# Design review: a minibinder for Sordariomycetes profilin

The target is profilin from Sordariomycetes.

Target sequence: MSLVASGNVDKGAIISAAGDSAWATTSGFTISAPEMKNIADIVNGTQAAIDKAHAEGIHVAGERFVVARIDEGNIYGRQGRSGVVISKSKQAILVGHHNETQQPGNTTKTVEGLKDYLVGQGY

Starting binder sequence: SRAEELRQYLPLVLRLWGAFIRMFREALESGTADVPEYLRIGRIFSPVAGSLARDYRREAAKQ

Folding the sequences together gives this model.
């Protein structure tokens, strides 16, 4: 079976900004209800969630990521050479995962660029 | 460039759109779909994908 050969995101999801609903998830990247709520709490500015994320990391689709940075609606997590970029728009939270063959900076540009596009469209 | 930025995230949009459609179809087939909610989400995805494709074609033509 021919597959898409390239991309800056190997697995991805979009969840509601409230963290209560998965709108779309790529195969093998199911984000649980507790994970979605924690992600939403962090990107919406809940300080206790932010502090815990810095101290203990975050879980996304059953995998733990060490937090490299949290800023104004974004989370950047790393697990070895793989990682996750999370970015919030008005109505949605975008989650993009990259594997070791992908450049984290390109993943960031892709996820944040799409978030900015959604914001520009009113979403 | 703007066209390069759009090209970077178009594949992600298409994969997420496909995932949304699959999830909606599966929920319908199992009788569990909250149809109004899925239609609301689809009204977000569909125009965004269309606008993105048009913007990409327009920006690529400006090379």
């Amino acid at each position: 079976m021919s597959l898409v050969a390239s991309g800056n995101v190997d697995k991805g999801a979009i969840i509601s900004a409230a963290g209560d609903s998965a709108w779309a998830t790529t195969s093998g990247f199911t984000i649980s209800a507790p994970e979605m709520k924690n992600i939403a709490d962090i990107v919406n500015g809940t300080q206790a969630a932010i502090d815990k994320a810095h101290a203990e990391g975050i879980h996304v689709a059953g995998e733990r990521f060490v937090v490299a940075r949290i800023d104004e609606g974004n989370i950047y997590g790393r697990q070895g050479r793989s990682g996750v970029v999370i970015s919030k728009s008005k109505q949605a939270i975008l989650v993009g995962h990259h594997n070791e063959t992908q450049q984290p900076g390109n993943t960031t540009k892709t996820v944040e660029g799409l978030k900015d596009y959604l914001v520009g469209q009113g979403y | 460039s703007r066209a390069e930025e759009l090209r970077q995230y178009l594949p992600l949009v298409l994969r997420l759109w496909g995932a949304f459609i699959r999830m909606f179809r599966e929920a319908l087939e199992s009788g569990t779909a909250d149809v109004p909610e899925y239609l609301r989400i689809g009204r977000i995805f569909s125009p965004v994908a269309g606008s993105l494709a048009r913007d990409y074609r327009r920006e690529a033509a400006k090379q």

All structures and outcomes here are computed predictions, and none has been confirmed by experiment.

## Around the target's Trp23, Ala24 and Tyr123

The first variant, L16A/F45I, is expected to be a much weaker binder than the starting design, which remains the baseline. Binder Leu16, in helix 1, originally packs against target Ala13 and Ala24, while Phe45, in helix 2, rests on target Ile14 and Ala24. The variant has no reliable predicted pose. Shrinking both side chains probably leaves this hydrophobic strand surface poorly covered, though their separate effects are unknown.

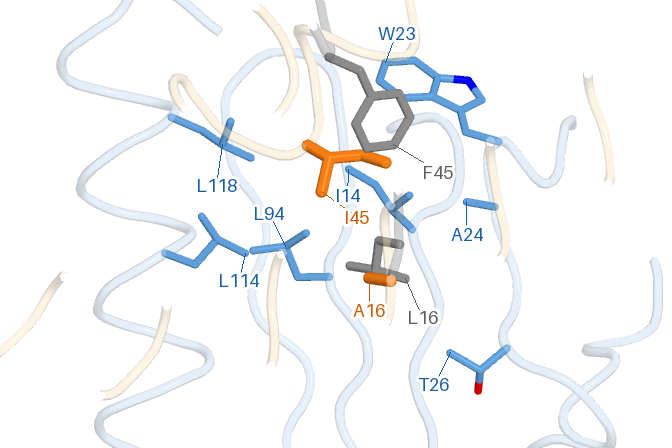
L16A/F45I is laid onto the baseline's pose near target Ile14, Trp23 and Ala24, with old side chains gray, new ones orange and target residues blue. These views use one predicted model apiece and draw its polar contacts as dashes; the text goes by what most predictions agree on, which may be fewer bonds.

F20H is predicted to be very helpful and becomes the baseline. In binder helix 1, Phe20 only grazes target Trp23 and Ala24, whereas histidine hydrogen bonds to the Trp23 backbone. Its ring keeps a flat shape while adding polar nitrogens, which plausibly suits an exposed strand backbone. Elsewhere, binder Gln8 and Ser51 gain hydrogen bonds to target Thr110 and Tyr117, and some helix 2 packing is lost.

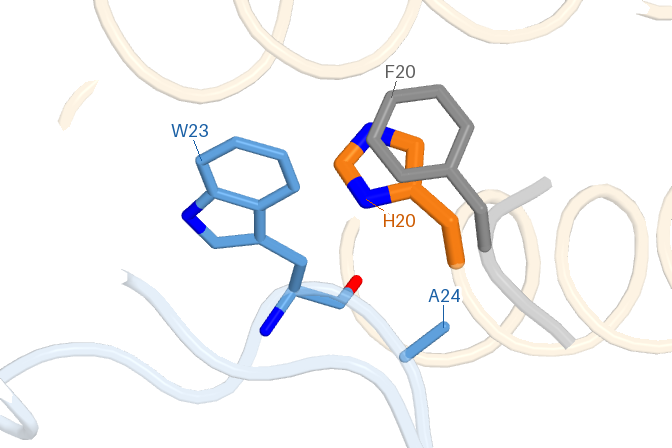
F20H is shown with target Trp23 and Ala24.

P47R, in binder helix 2, is computed to be favorable and is carried forward. Both proline and arginine only brush target Tyr123, so direct contact explains little. Removing a proline may let the helix settle better: binder Phe45 and Val48 regain packing on target Ala24 and Tyr117, although Leu6 leaves Tyr117.

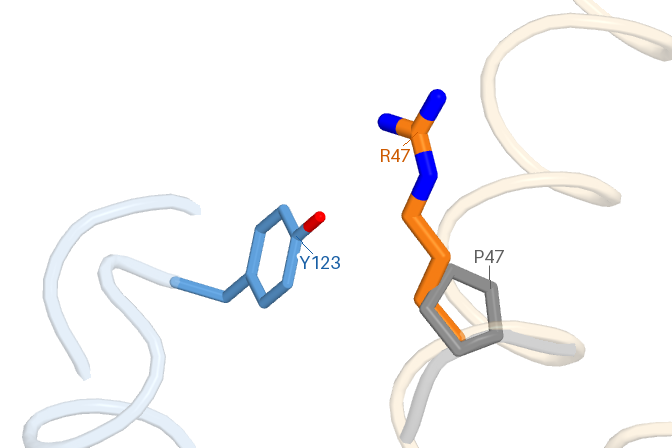
P47R is shown beside target Tyr123.

With P11A/M23N, predicted binding is about unchanged, and the baseline stays. Binder position 11, in helix 1, has no lasting target contact as either residue. Further along, Met23 packs on target Ala22, Trp23 and Ala24, while the shorter asparagine hardly reaches that stretch. The methionine's packing looks dispensable, unless P11A masks its loss.

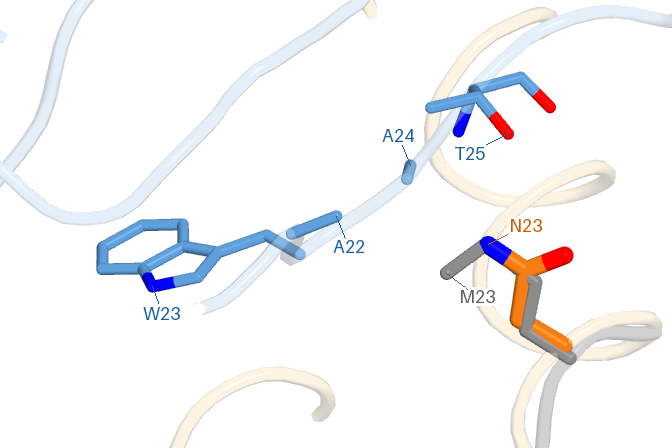
M23N is shown with target Ala22, Trp23, Ala24 and Thr25.

## Along the target helix from Lys109 to Tyr117

Y9D/L52Y is predicted to be very harmful and is dropped. In the baseline, binder Tyr9 lies across target Thr110, Gly113 and Leu114, and Leu52 in helix 2 packs on target Tyr117 and hydrogen bonds to it through the backbone. No dependable pose emerges for the variant. Aspartate may put a charge against a largely nonpolar surface, or the new tyrosine may crowd Tyr117.

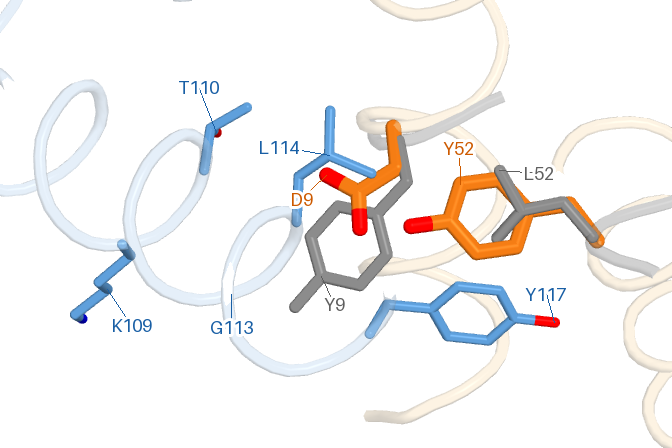
Y9D/L52Y is laid onto the baseline's pose beside target Thr110, Gly113, Leu114 and Tyr117.

Y9Q is predicted to be harmless, with no gain to carry forward. Glutamine keeps the tyrosine's packing on target Thr110 and Gly113, gives up Leu114, and hydrogen bonds to the Lys109 backbone. Binder position 9 therefore appears not to need an aromatic ring, though this says little about a short, charged aspartate.

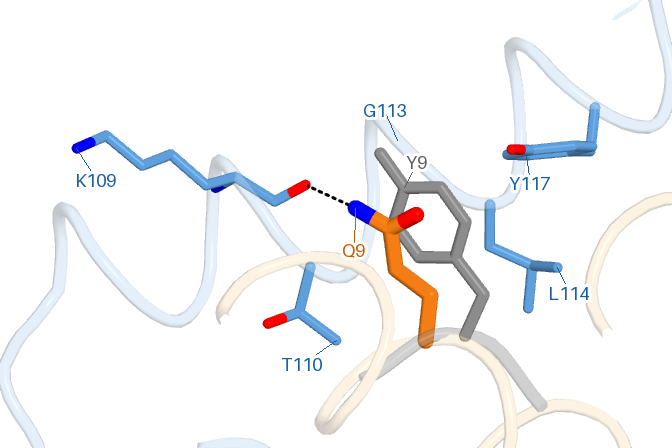
Y9Q is shown with target Lys109, Thr110, Gly113 and Leu114.

P11A/V13A is expected to be a stronger binder and becomes the baseline. Binder position 11 still makes no steady contact, and position 13 packs on target Leu114 as either valine or alanine. Binder Glu5 gains a salt bridge to target Lys109 and Leu6 returns to Tyr117, while Tyr9, Phe45 and Val48 each lose some packing. Alanine favors helices more than proline or valine does, so helix 1 may sit better. Neither change is tested alone, so the credit belongs to the pair.

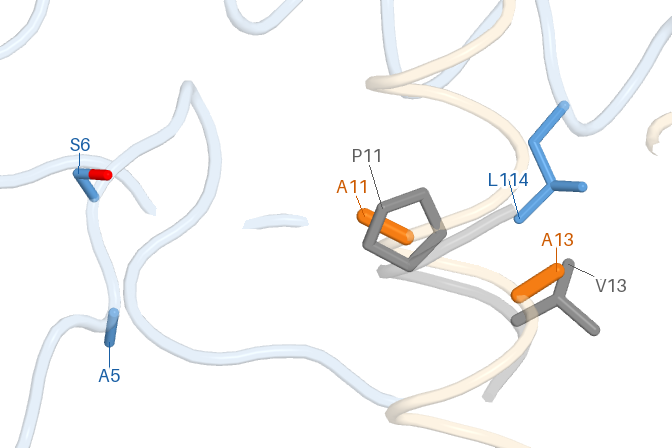
P11A/V13A is shown with target Ala5, Ser6 and Leu114.

L6K is computed to be neutral and is not kept. Lysine packs on target Tyr117 as the binder's leucine does, presumably using its hydrocarbon stem while its charge stays in solvent.

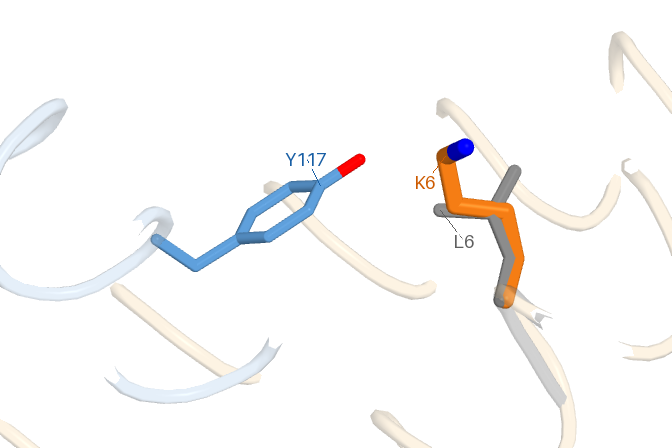
L6K is shown against target Tyr117.

For L52I, the prediction is again harmless, leaving the baseline in place. Both isomers pack on target Tyr117, suggesting that a medium aliphatic side chain serves this helix 2 position regardless of its branching.

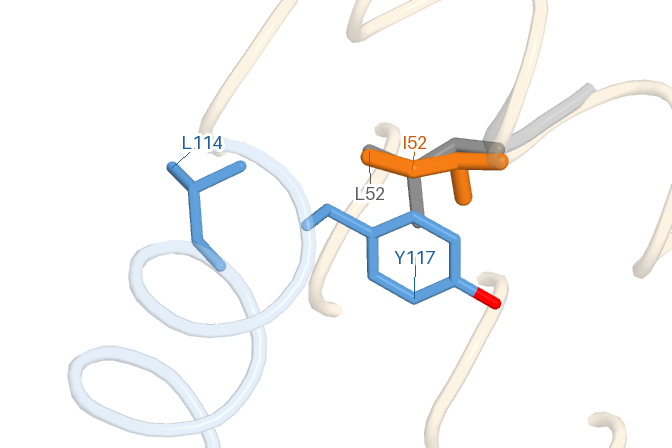
L52I is shown with target Leu114 and Tyr117.

L12F is expected to bind about as well as the baseline and is set aside. Binder Leu12, in helix 1, packs on target Val9, Thr110 and Leu114; phenylalanine keeps those contacts and also reaches Gly12 and Val111. The site evidently has room for a ring, but the broader contact brings no predicted benefit.

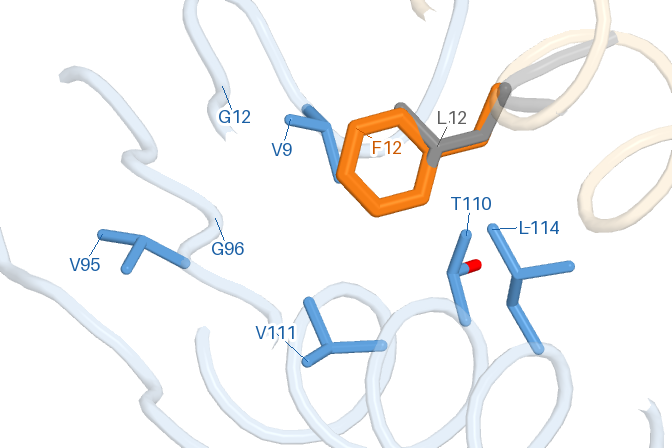
L12F is shown among target Val9, Gly12, Thr110, Val111 and Leu114.

## The strand edge at the target's Thr25

R22E is predicted to be harmless and is not adopted. Binder Arg22, in helix 1, hydrogen bonds to the backbone of target Thr25, while glutamate finds no steady partner. That bond seems to add little, perhaps because water can readily replace it.

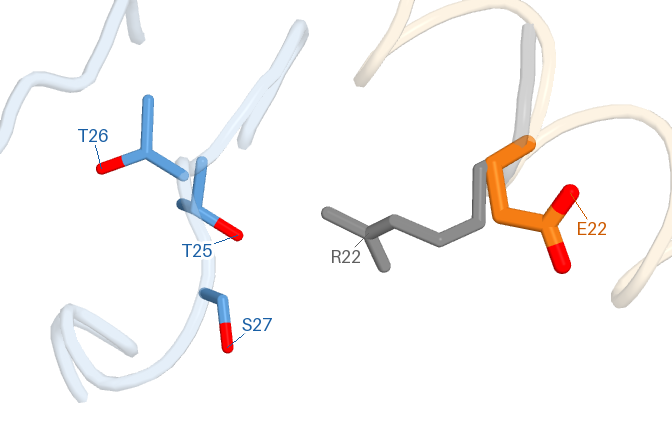
R22E is shown near target Thr25, Thr26 and Ser27.

A19T/F45Y is computed to be unfavorable, so the baseline holds. Binder Ala19 only skims the target, whereas threonine packs on target Thr25 and Thr26 and hydrogen bonds to the Thr25 backbone. Binder position 45 packs on target Ile14 with either ring. The contacts do not explain the loss. Burying the tyrosine hydroxyl could be costly, as could placing a β-branched threonine in helix 1.

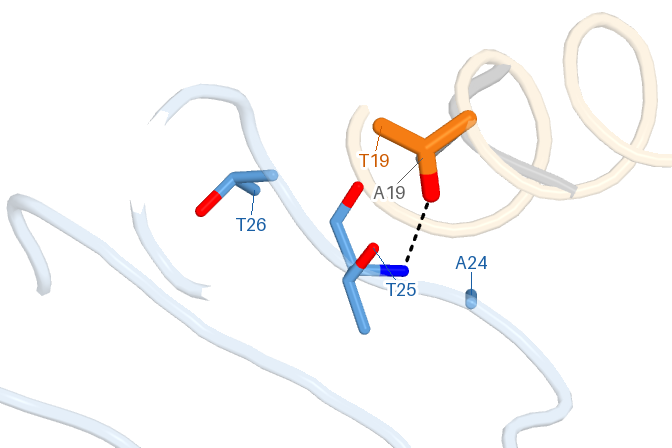
A19T is shown with target Ala24, Thr25 and Thr26.

## The target's Leu114 and the surrounding rim

A13L/L52K is expected to be a far weaker binder and is discarded. Leucine at binder position 13 still packs on target Leu114, and Lys52 keeps Tyr117 while also reaching Leu114. Meanwhile, binder Leu16 and Phe45 both lose target Ile14, and Val48 loses Tyr117. A charge brought close to Leu114 may disturb the hydrophobic center, but a contribution from A13L cannot be excluded.

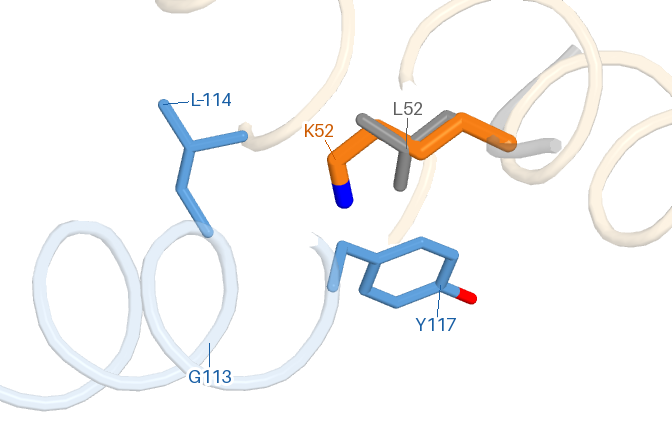
L52K is shown with target Gly113, Leu114 and Tyr117.

Q8N makes no appreciable predicted difference and is left out. In this baseline, the binder's glutamine only brushes target Gly7, Asn8 and Thr110, and the shorter amide stays similarly peripheral.

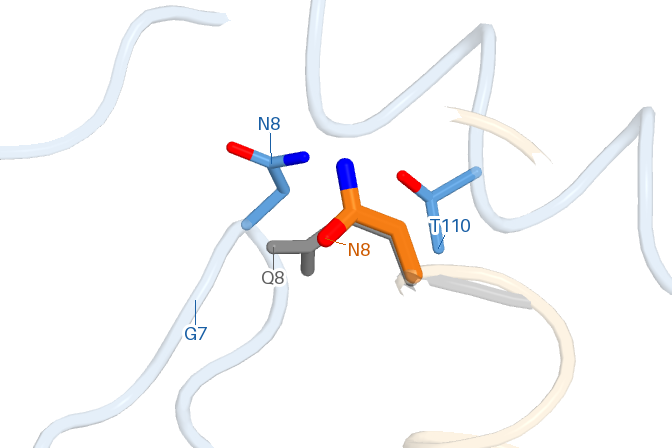
Q8N is shown near target Gly7, Asn8 and Thr110.

I41L, in binder helix 2, is computed to be neutral and is not retained. Either side chain packs on target Trp23, consistent with a broad ring accepting different aliphatic shapes. Binder Arg40 loses its hydrogen bond to target Gln91, and Val48 its packing on Tyr117, without evident cost.

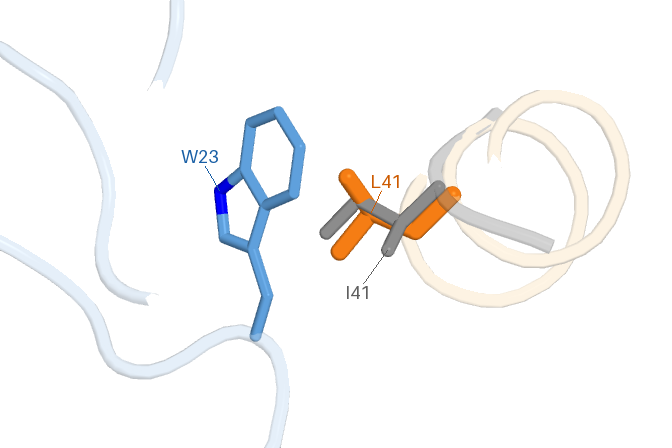
I41L is shown against target Trp23.

A13W is predicted to be harmless, and the binder keeps its alanine. Tryptophan extends the packing from target Leu114 to Ile14 and Leu118, while binder Glu5 loses its salt bridge to Lys109; these effects may cancel. Since so large a residue fits, bulk at position 13 alone is an unlikely explanation for the A13L/L52K result.

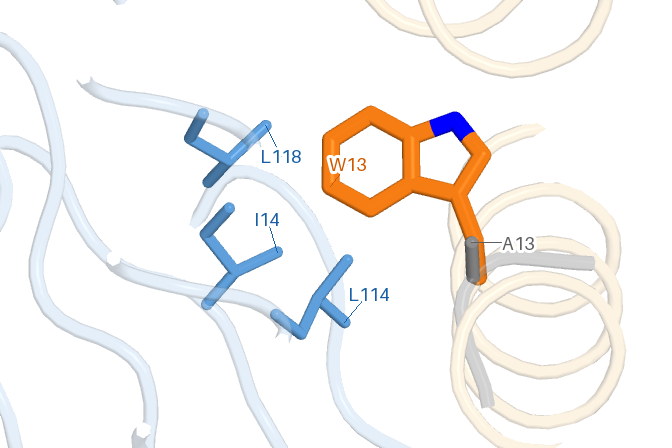
A13W is shown with target Ile14, Leu114 and Leu118.

With R2V, the expected binding stays level, as does the choice of baseline. Arg2, at the start of binder helix 1, has only glancing contact with target Tyr117, so little is lost when valine makes no steady contact.

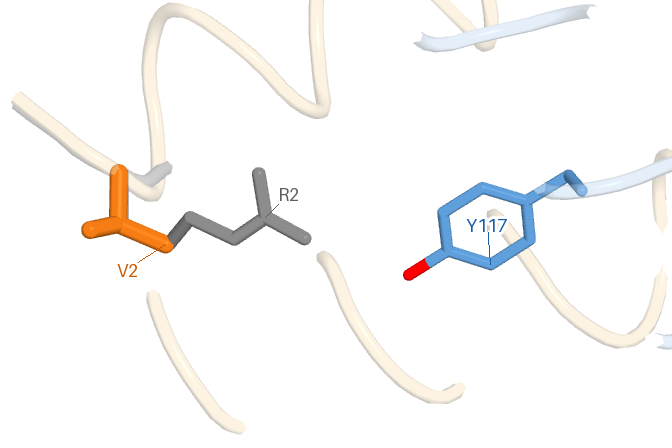
R2V is shown near target Tyr117.

M23Q is computed to be neutral and is not carried forward. Glutamine keeps the binder methionine's packing on target Ala24 and forms hydrogen bonds to the backbones of Ala22, Trp23 and Thr25, as well as the Thr25 side chain. These may only repay the cost of stripping water from the polar groups.

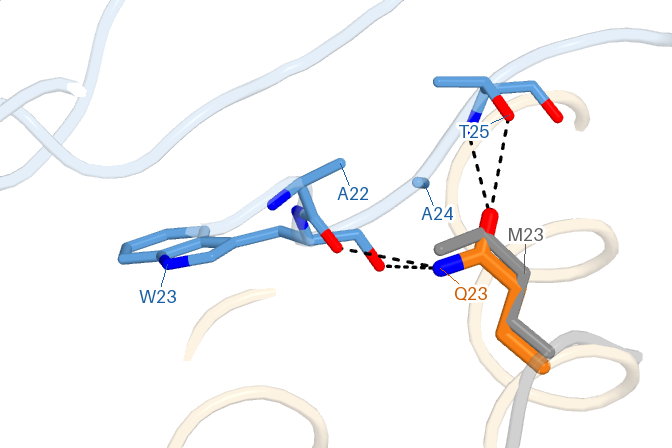
M23Q is shown with target Ala22, Trp23, Ala24 and Thr25.

## The interface as a whole

The best design carries P11A/V13A/F20H/P47R. It has a confidently modelled interface and is expected to be a much stronger binder than the starting design.

Final binder sequence: SRAEELRQYLALALRLWGAHIRMFREALESGTADVPEYLRIGRIFSRVAGSLARDYRREAAKQ

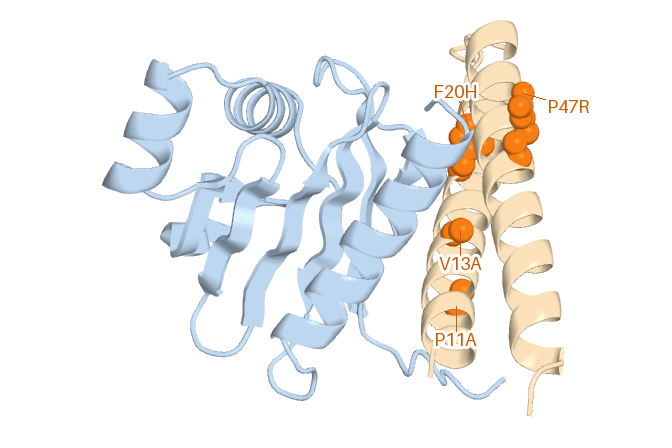
The final complex shows the target in pale blue, the binder in pale orange and the side chains that differ from the start as orange spheres.

The predictions favor hydrophobic cover over target Ile14, Ala24, Leu114 and Tyr117. Binder Leu16, Phe45 and an aliphatic residue at 52 appear central, although the evidence for their importance comes from paired changes. Position 12 accepts leucine or phenylalanine, and 41 accepts isoleucine or leucine. Binder Ile44 and Val48, never varied, extend the packing toward target Tyr123 and Leu118.

The clearest single preference is histidine at binder position 20, hydrogen bonded to the target's Trp23 backbone. The predictions also favor arginine over proline at 47, and alanines at 11 and 13 together. Binder positions 2, 6, 8, 22 and 23 tolerate the changes tried, and 9 accepts glutamine.

The combinations to avoid, on these predictions, are shrinking 16 and 45 together, aspartate at 9 with tyrosine at 52, leucine at 13 with lysine at 52, and hydroxyls at both 19 and 45. Added contacts alone are a poor guide to predicted binding on this target.